# Design review: a minibinder against a Romboutsia DUF1659 domain-containing protein

Target sequence: MSVVVTKNPSGLKMRFECGEDELTGKLKMRNKTYPNIKADATDEEVHAVGLALASLQSNNLVEIAKIDNSTLSL

Starting binder, 94 residues: QSLRELIKKAFTLAKMIFLFGNAELIANEDDDDDDEKKKKKKKKKLSEEEKKLRTRFIKSGRRLASKEATGEIGESTYNEMLEFLSIAKKLFNQ

This is the structural model for those sequences.
């Protein structure tokens, strides 16, 4: 194999529903992305942290995403 | 909130400190209604008060995680969990 894979730190993305825009009637969405998660953190660990963080605030949580990052080189 | 759920939440959040290397746990934020505007690339600047809260959060969480590992859960640990969660709410409820 000639490709070298470097696993970089991951991110935890959380998407919240923050009520409606009174002028348009559209739902307001807010994204929070926490960077610098150790690359060896498991999906289960990251998801649990996301749920715990969501429980600290009142906006409706719509999505938890783990964003993995890799650099590919020769 | 039941006591079990409180304990689970506190230790899960304490584990966050170990999952996020030496980062200050600062989220990058954007809104969907920014699609007509250029995405802001500026990092949030931390107030002096916010920096102090982050330091307290890290120290408190490390102490709780150490107590979880040794199984030393007593009355003073419960009070420490409540304080830790209070700090977490101030820090992450924005």
């Amino acid at each position: 194999m000639s490709v070298v894979v470097t696993k970089n730190p991951s991110g935890l993305k959380m998407r919240f529903e923050c009520g409606e825009d009174e002028l348009t009637g559209k739902l307001k969405m807010r994204n929070k992305t926490y960077p610098n998660i150790k690359a060896d953190a498991t999906d289960e660990e990251v998801h649990a942290v996301g749920l715990a963080l969501a429980s600290l605030q009142s906006n409706n949580l719509v999505e938890i995403a783990k964003i993995d990052n890799s650099t590919l080189s020769l | 909130q039941s006591l079990r759920e409180l304990i689970k939440k506190a230790f899960t959040l304490a584990k966050m400190i170990f999952l996020f290397g030496n980062a200050e746990l600062i989220a990058n934020e954007d809104d969907d209604d920014d699609d007509e505007k250029k995405k802001k690339k500026k990092k949030k600047k931390l107030s002096e008060e916010e920096k102090k809260l982050r330091t307290r959060f890290i120290k408190s969480g490390r102490r709780l995680a150490s107590k979880e590992a040794t199984g030393e859960i007593g009355e003073s640990t419960y009070n420490e969990m409540l304080e830790f969660l209070s700090i977490a709410k101030k820090l992450f409820n924005q």

The site includes a target helix spanning Glu45 to Leu56, a target strand from Lys28 to Tyr34, and the loop between them. The starting binder lays its first helix against the target helix and loop, pairs a short strand with the target strand, and brings in Phe92 from its third helix.

All structures and outcomes here are computed predictions, with no assay behind them. Residues belong to the binder unless marked as the target's, and each trial modifies, and is compared with, the best design so far.

## Trial 1

Together, p.Ala88Phe, p.Phe92Ala, p.Asn93Arg and p.Gln94Asn are predicted to diminish binding sharply. Phe92 originally rests against target Tyr34, Leu53 and Leu56, a hydrophobic patch that alanine probably cannot cover. The variant has no reliable placement, however, and no single mutation can be blamed.

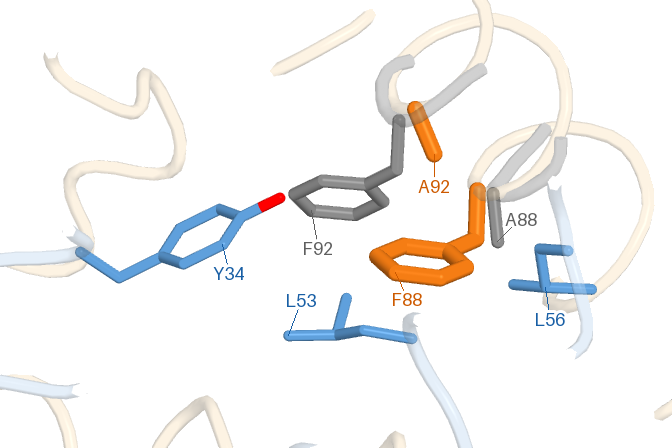
Mutations p.Phe92Ala and p.Ala88Phe, with old side chains gray, new ones orange, and target Tyr34, Leu53 and Leu56 blue. Each close-up shows one of several predicted models, with close polar atoms joined by dashes; the description keeps to bonds found in a majority of the models.

## Trial 2

With p.Leu13Trp and p.Phe92Tyr, computed binding goes far down. Both original residues meet target Leu53 and Leu56. A bulky indole or an added hydroxyl may fit this nonpolar surface poorly, though the new complex is too uncertain to tell.

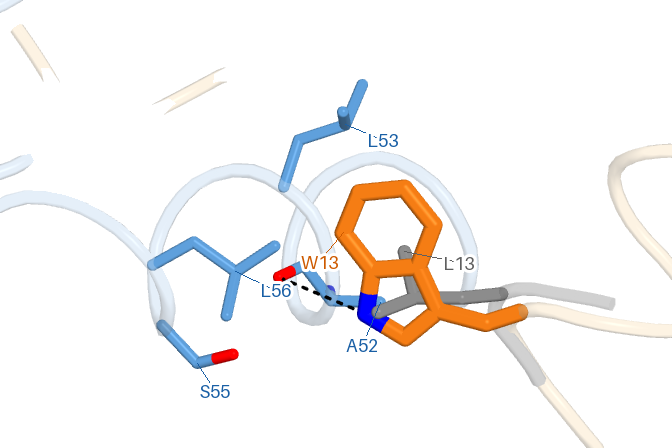
Mutation p.Leu13Trp beside target Ala52, Leu53, Ser55 and Leu56.

## Trial 3

The set p.Met16Phe, p.Leu19Ser, p.Phe20Arg and p.Phe92Leu ranks far worse. Beforehand, Met16 covers target Val49 and Leu53, while Phe20 meets target Tyr34, Pro35 and Ile37. No dependable binding arrangement emerges afterward, plausibly because serine and arginine put polarity and charge into a hydrophobic face.

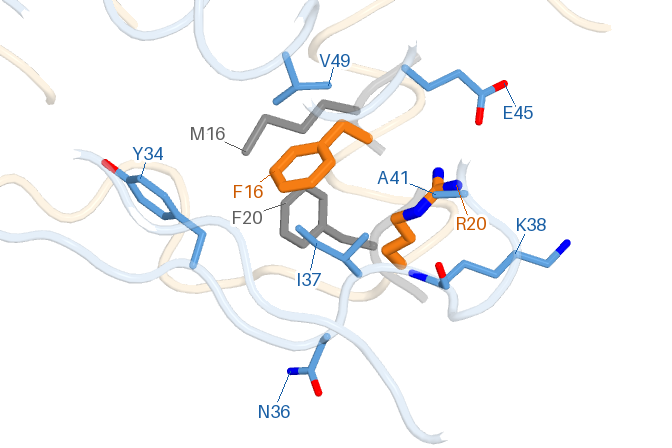
Mutations p.Phe20Arg and p.Met16Phe near target Tyr34, Ile37 and Val49.

## Trial 4

Combining p.Met16Tyr, p.Phe20Leu, p.Glu29Trp and p.Gln94Trp gives a large predicted loss. Two hydrophobic contact residues in the first helix change shape, and the acid beside target Lys32 disappears. Either could matter, but the variant's contacts cannot be read with confidence.

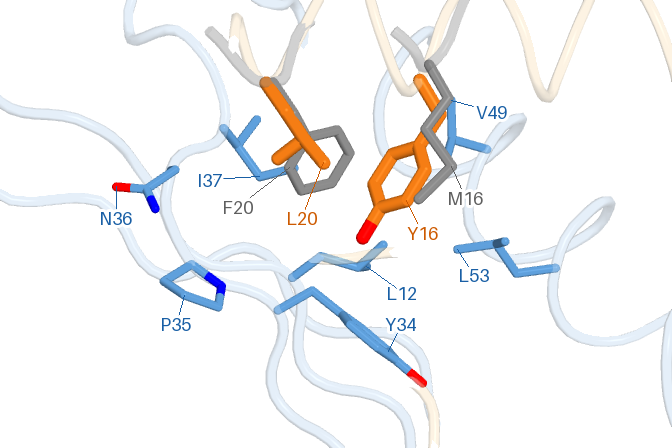
Mutations p.Phe20Leu and p.Met16Tyr with target Tyr34, Ile37, Val49 and Leu53.

## Trial 5

Mutations p.Phe18Tyr, p.Asp31Asn and p.Gln94Met are predicted to boost binding, and all three carry forward. Tyr18 keeps a backbone hydrogen bond to target Lys38, Asn31 gives up the salt bridge to target Arg30, and Met94 makes no lasting contact. Elsewhere, the Phe92 backbone gains a hydrogen bond to target Lys32. These mixed changes do not clearly explain the gain.

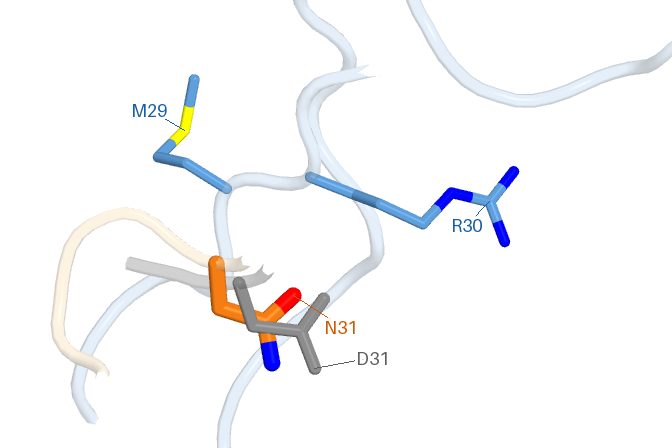
Mutation p.Asp31Asn beside target Met29 and Arg30.

## Trial 6

Computed binding drops steeply with p.Lys9Leu, p.Phe20Leu, p.Ala23Glu and p.Lys89Phe. Leu9 meets target Ala52 but cannot supply lysine's hydrogen bond to target Ser55. Leu20 keeps target Ile37 while losing target Tyr34 and Pro35, suggesting that leucine has too little reach here. Phe89 settles against target Leu56, apparently without compensating.

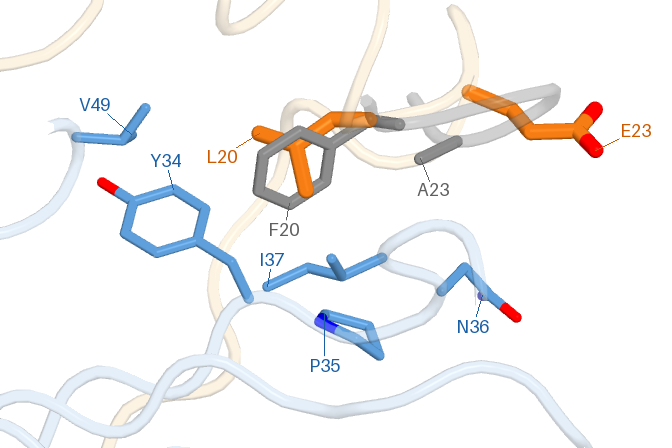
Mutations p.Phe20Leu and p.Ala23Glu near target Tyr34, Pro35, Asn36 and Ile37.

## Trial 7

The combination p.Tyr18Pro, p.Asn28Tyr and p.Asp32Glu is predicted to be harmless, ranking about the same, and is not kept. Pro18 preserves the backbone bond to target Lys38. Tyr28 stays paired with target Thr33 and adds contact with target Pro35, while Glu32 retains the salt bridge to target Arg15. Conserving these interactions may explain the tie, although opposing effects could cancel.

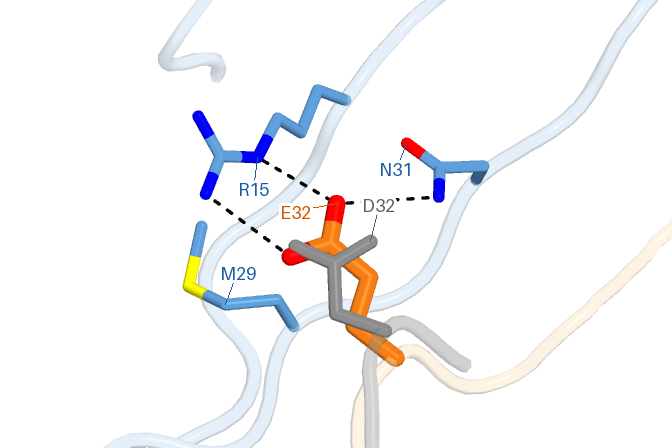
Mutation p.Asp32Glu with target Arg15, Met29 and Asn31.

## Trial 8

The loop mutations p.Ile26Leu and p.Asn93His rank worse. Residue 26 only grazes the target in either form. Asn93 hydrogen-bonds to the backbone of target Leu56 in the best design so far, whereas His93 merely brushes target Lys32. The larger ring may suit this spot poorly, but its effect is not isolated.

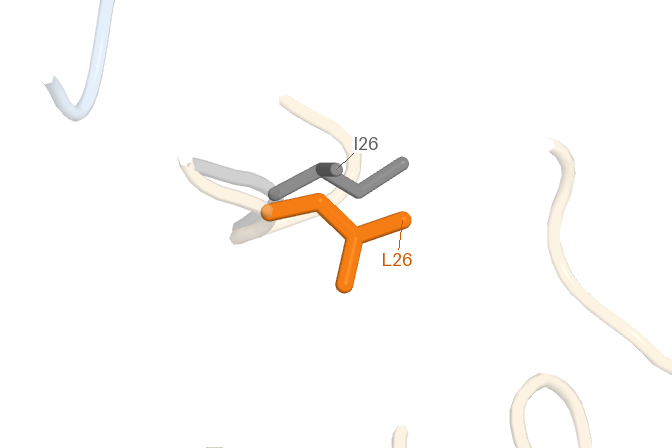
Mutation p.Ile26Leu, with no target residue near enough to draw.

## Trial 9

Pairing p.Tyr18Phe with p.Asn93Tyr is predicted to be harmful. Phe18 maintains the backbone bond to target Lys38, while Tyr93 exchanges the hydrogen bond to target Leu56 for contact with target Gln57. This again hints that rings are unwelcome at 93, though losing the hydroxyl at 18 could contribute.

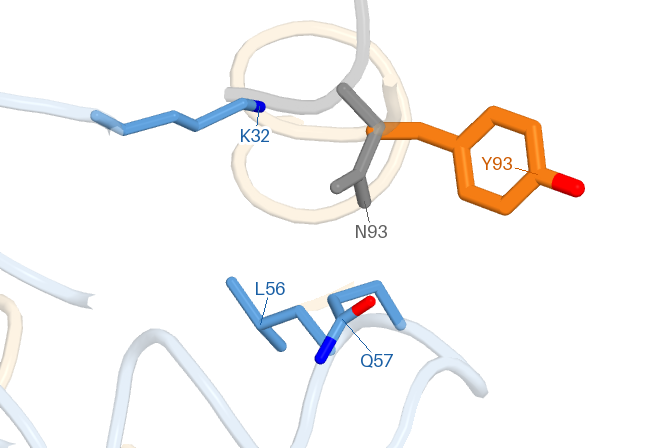
Mutation p.Asn93Tyr near target Lys32, Leu56 and Gln57.

## Trial 10

Introducing p.Lys9Asn, p.Leu25Arg, p.Ile26Tyr and p.Asp32Gln brings a predicted loss. Asn9 still bonds to target Ser55, and Arg25 reaches target Asn36. Neutral Gln32, however, loses the salt bridge to target Arg15 and hydrogen bonds with target Met29 and Asn31. An acid probably helps secure this end of the binder strand.

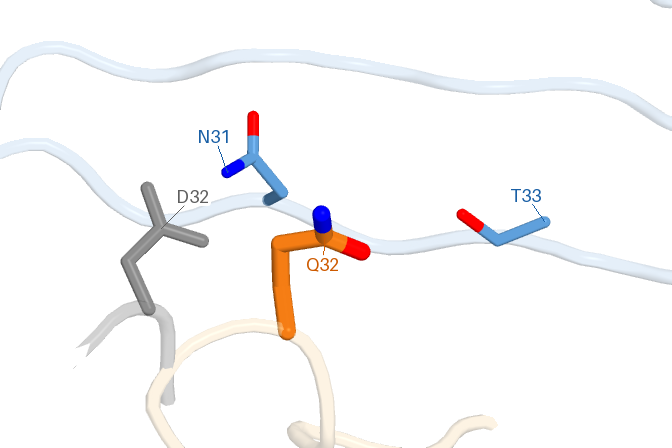
Mutation p.Asp32Gln near target Asn31 and Thr33, with the old binder laid onto the new pose.

## Trial 11

A variant carrying p.Tyr18Leu, p.Ala23Ile and p.Ile26Leu ranks much worse. Leu18 loses the backbone hydrogen bond to target Lys38, Ile23 finds no stable partner, and Leu26 remains peripheral. These modest contact changes do not account for so large a drop.

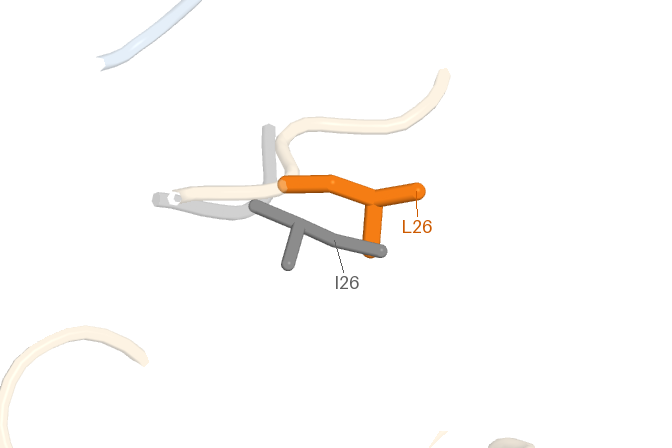
Mutation p.Ile26Leu, without any target residue in drawing range.

## Trial 12

With p.Tyr18Trp, p.Ala23Val, p.Ala27Val and p.Asn31Tyr, computed binding goes down. Val27 adds target Thr33 to its neighbours, Tyr31 lies against target Lys28 and Arg30, and Trp18 keeps its backbone bond. The contacts leave the loss unexplained, and show that touching more of the target need not improve a prediction.

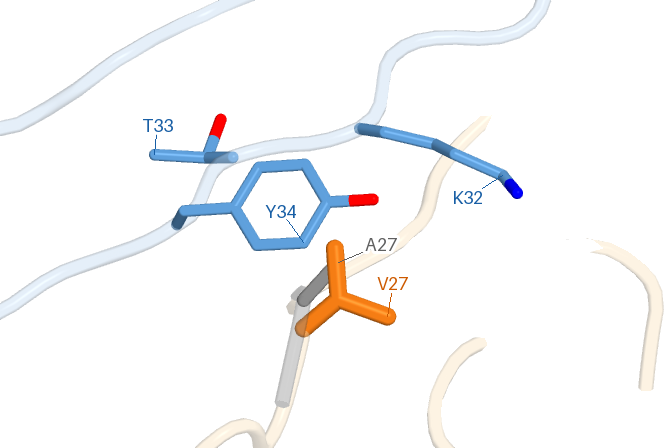
Mutation p.Ala27Val against target Lys32, Thr33 and Tyr34.

## Trial 13

Mutations p.Thr12Arg, p.Glu29Asp and p.Phe92Lys are predicted to be very harmful. Thr12 normally sits against target Ala48, Val49 and Ala52, and Phe92 against target Tyr34 and Leu53. Long, charged replacements would probably be costly to bury there, although no trustworthy complex is available to confirm this.

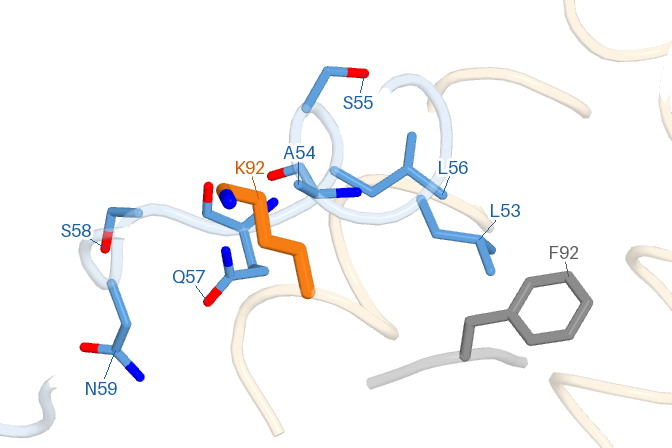
Mutation p.Phe92Lys near target Leu53, Leu56 and Gln57, with the variant laid onto the earlier design's pose.

## Trial 14

Together, p.Thr12Ile, p.Leu13Phe and p.Asn28Met are predicted to diminish binding. Ile12 loses target Ala52, Phe13 keeps leucine's partners, and Met28 preserves strand pairing while reaching target Pro35. Tyr18 also loses its backbone bond to target Lys38. Extra bulk at 12 and 13 may disturb how the helices fit together.

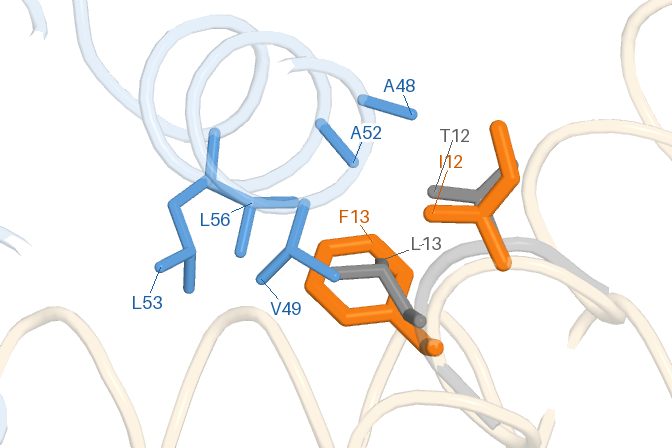
Mutations p.Leu13Phe and p.Thr12Ile facing target Ala48, Val49, Ala52, Leu53 and Leu56.

## Trial 15

The set p.Lys15His, p.Asn28Leu, p.Glu29Trp and p.Asp32Leu ranks worse. His15 gains a hydrogen bond to target Glu45, but Trp29 only skims target Lys32. Leu32 forfeits the polar network with target Arg15, Met29 and Asn31, consistent with a preference for an acid there.

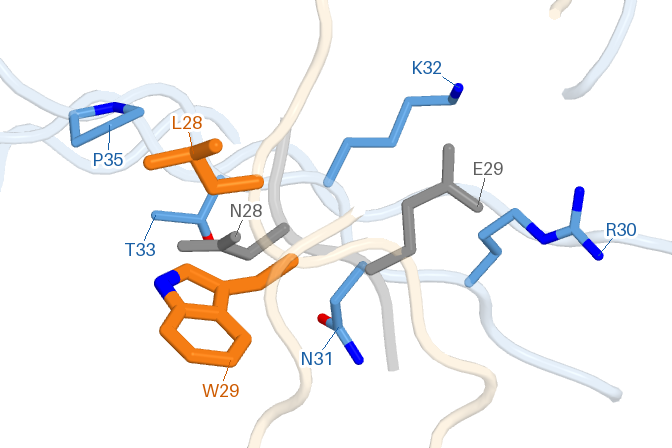
Mutations p.Asn28Leu and p.Glu29Trp along target Asn31, Lys32, Thr33 and Pro35.

## Trial 16

The loop mutations p.Glu24Gly and p.Asn93Asp give a predicted gain, and both carry forward. Gly24 lightly approaches target Tyr34, Pro35 and Asn36, and Phe20 gains contact with target Leu12 and Val49. Glycine's flexibility may let this region settle closer, though neither mutation is tested alone. Asp93 loses the bond to target Leu56, and Tyr18 now rests on target Lys38 without its backbone bond, so neither hydrogen bond appears essential.

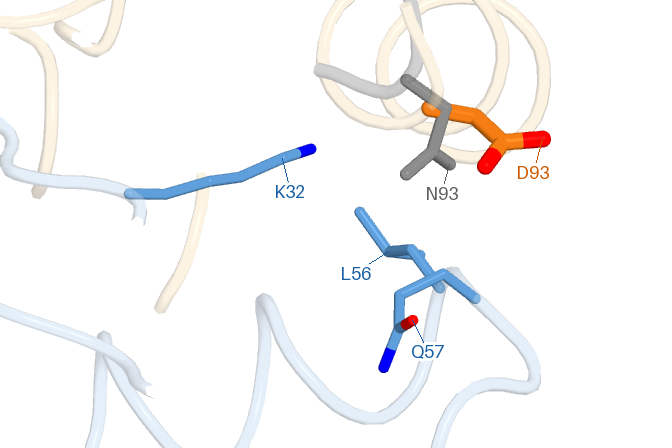
Mutation p.Asn93Asp near target Lys32, Leu56 and Gln57.

## Trial 17

Combining p.Lys9Arg, p.Lys15His, p.Leu19Val and p.Leu25Val sends computed binding far down. Arg9 touches target Ser55 without hydrogen-bonding, while His15 and Val25 have no persistent partners. Val19 keeps its backbone bond with target Lys38, but Thr12 loses target Val49 and Tyr18 loses target Lys38. Valine's branching, often unfavorable in helices, may help unsettle the first helix.

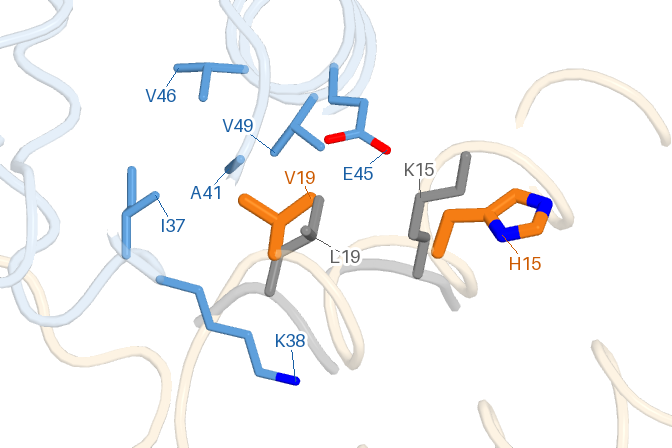
Mutations p.Leu19Val and p.Lys15His with target Ile37, Lys38, Glu45 and Val49.

## Trial 18

Mutations p.Phe20Met, p.Asn28Tyr, p.Asp32Glu and p.Met94Gln are predicted to be helpful, and all are kept. Flexible, hydrophobic Met20 still spans target Leu12, Tyr34 and Ile37. Tyr28 adds target Pro35, and Glu32 preserves the network around target Arg15. The restored Gln94 takes over from Phe92 in bonding through its backbone to target Lys32, and Lys15 gains a salt bridge to target Glu45. Tyr28 and Glu32 also appear in the neutral trial 7, but in a different combination, so credit remains unresolved.

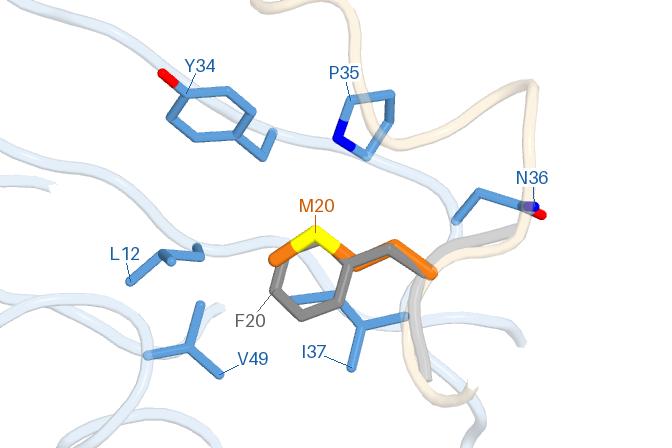
Mutation p.Phe20Met among target Leu12, Tyr34, Ile37 and Val49.

## The resulting design

Trial 18 yields the overall best design, which ranks far better than the start and has a confidently predicted interface. Its net mutations are p.Phe18Tyr, p.Phe20Met, p.Glu24Gly, p.Asn28Tyr, p.Asp31Asn, p.Asp32Glu and p.Asn93Asp.

Final sequence: QSLRELIKKAFTLAKMIYLMGNAGLIAYEDNEDDDEKKKKKKKKKLSEEEKKLRTRFIKSGRRLASKEATGEIGESTYNEMLEFLSIAKKLFDQ

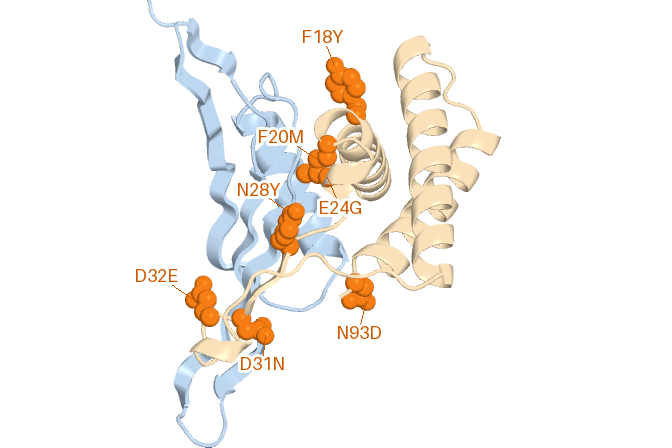
The whole final complex, with the target pale blue, the binder pale orange, and side chains that differ from the start as orange spheres.

## What this target wants

Every trial changes several residues, so these preferences are inferences. The predictions favor a closely fitted, largely hydrophobic face: compact Thr12 and Leu13 against the target helix, Met16 and Phe92 against target Tyr34 and Leu53, and methionine or phenylalanine at 20 reaching target Tyr34 and Ile37. Around it, they favor Lys9 bonding to target Ser55, Lys15 near target Glu45, and Leu19 holding the backbone of target Lys38.

Along the strand, the favored designs pair the backbones of residues 28 and 30 with target Thr33 and Asn31, and offer aspartate or glutamate at 32 to target Arg15. Glycine at 24 with aspartate at 93 also ranks well.

The predictions argue against positive charge at 12, 20 or 92, aromatic bulk at 13 or 16, leucine at 20, larger residues at 23 or 93, removing the acid at 32, and replacing Phe92.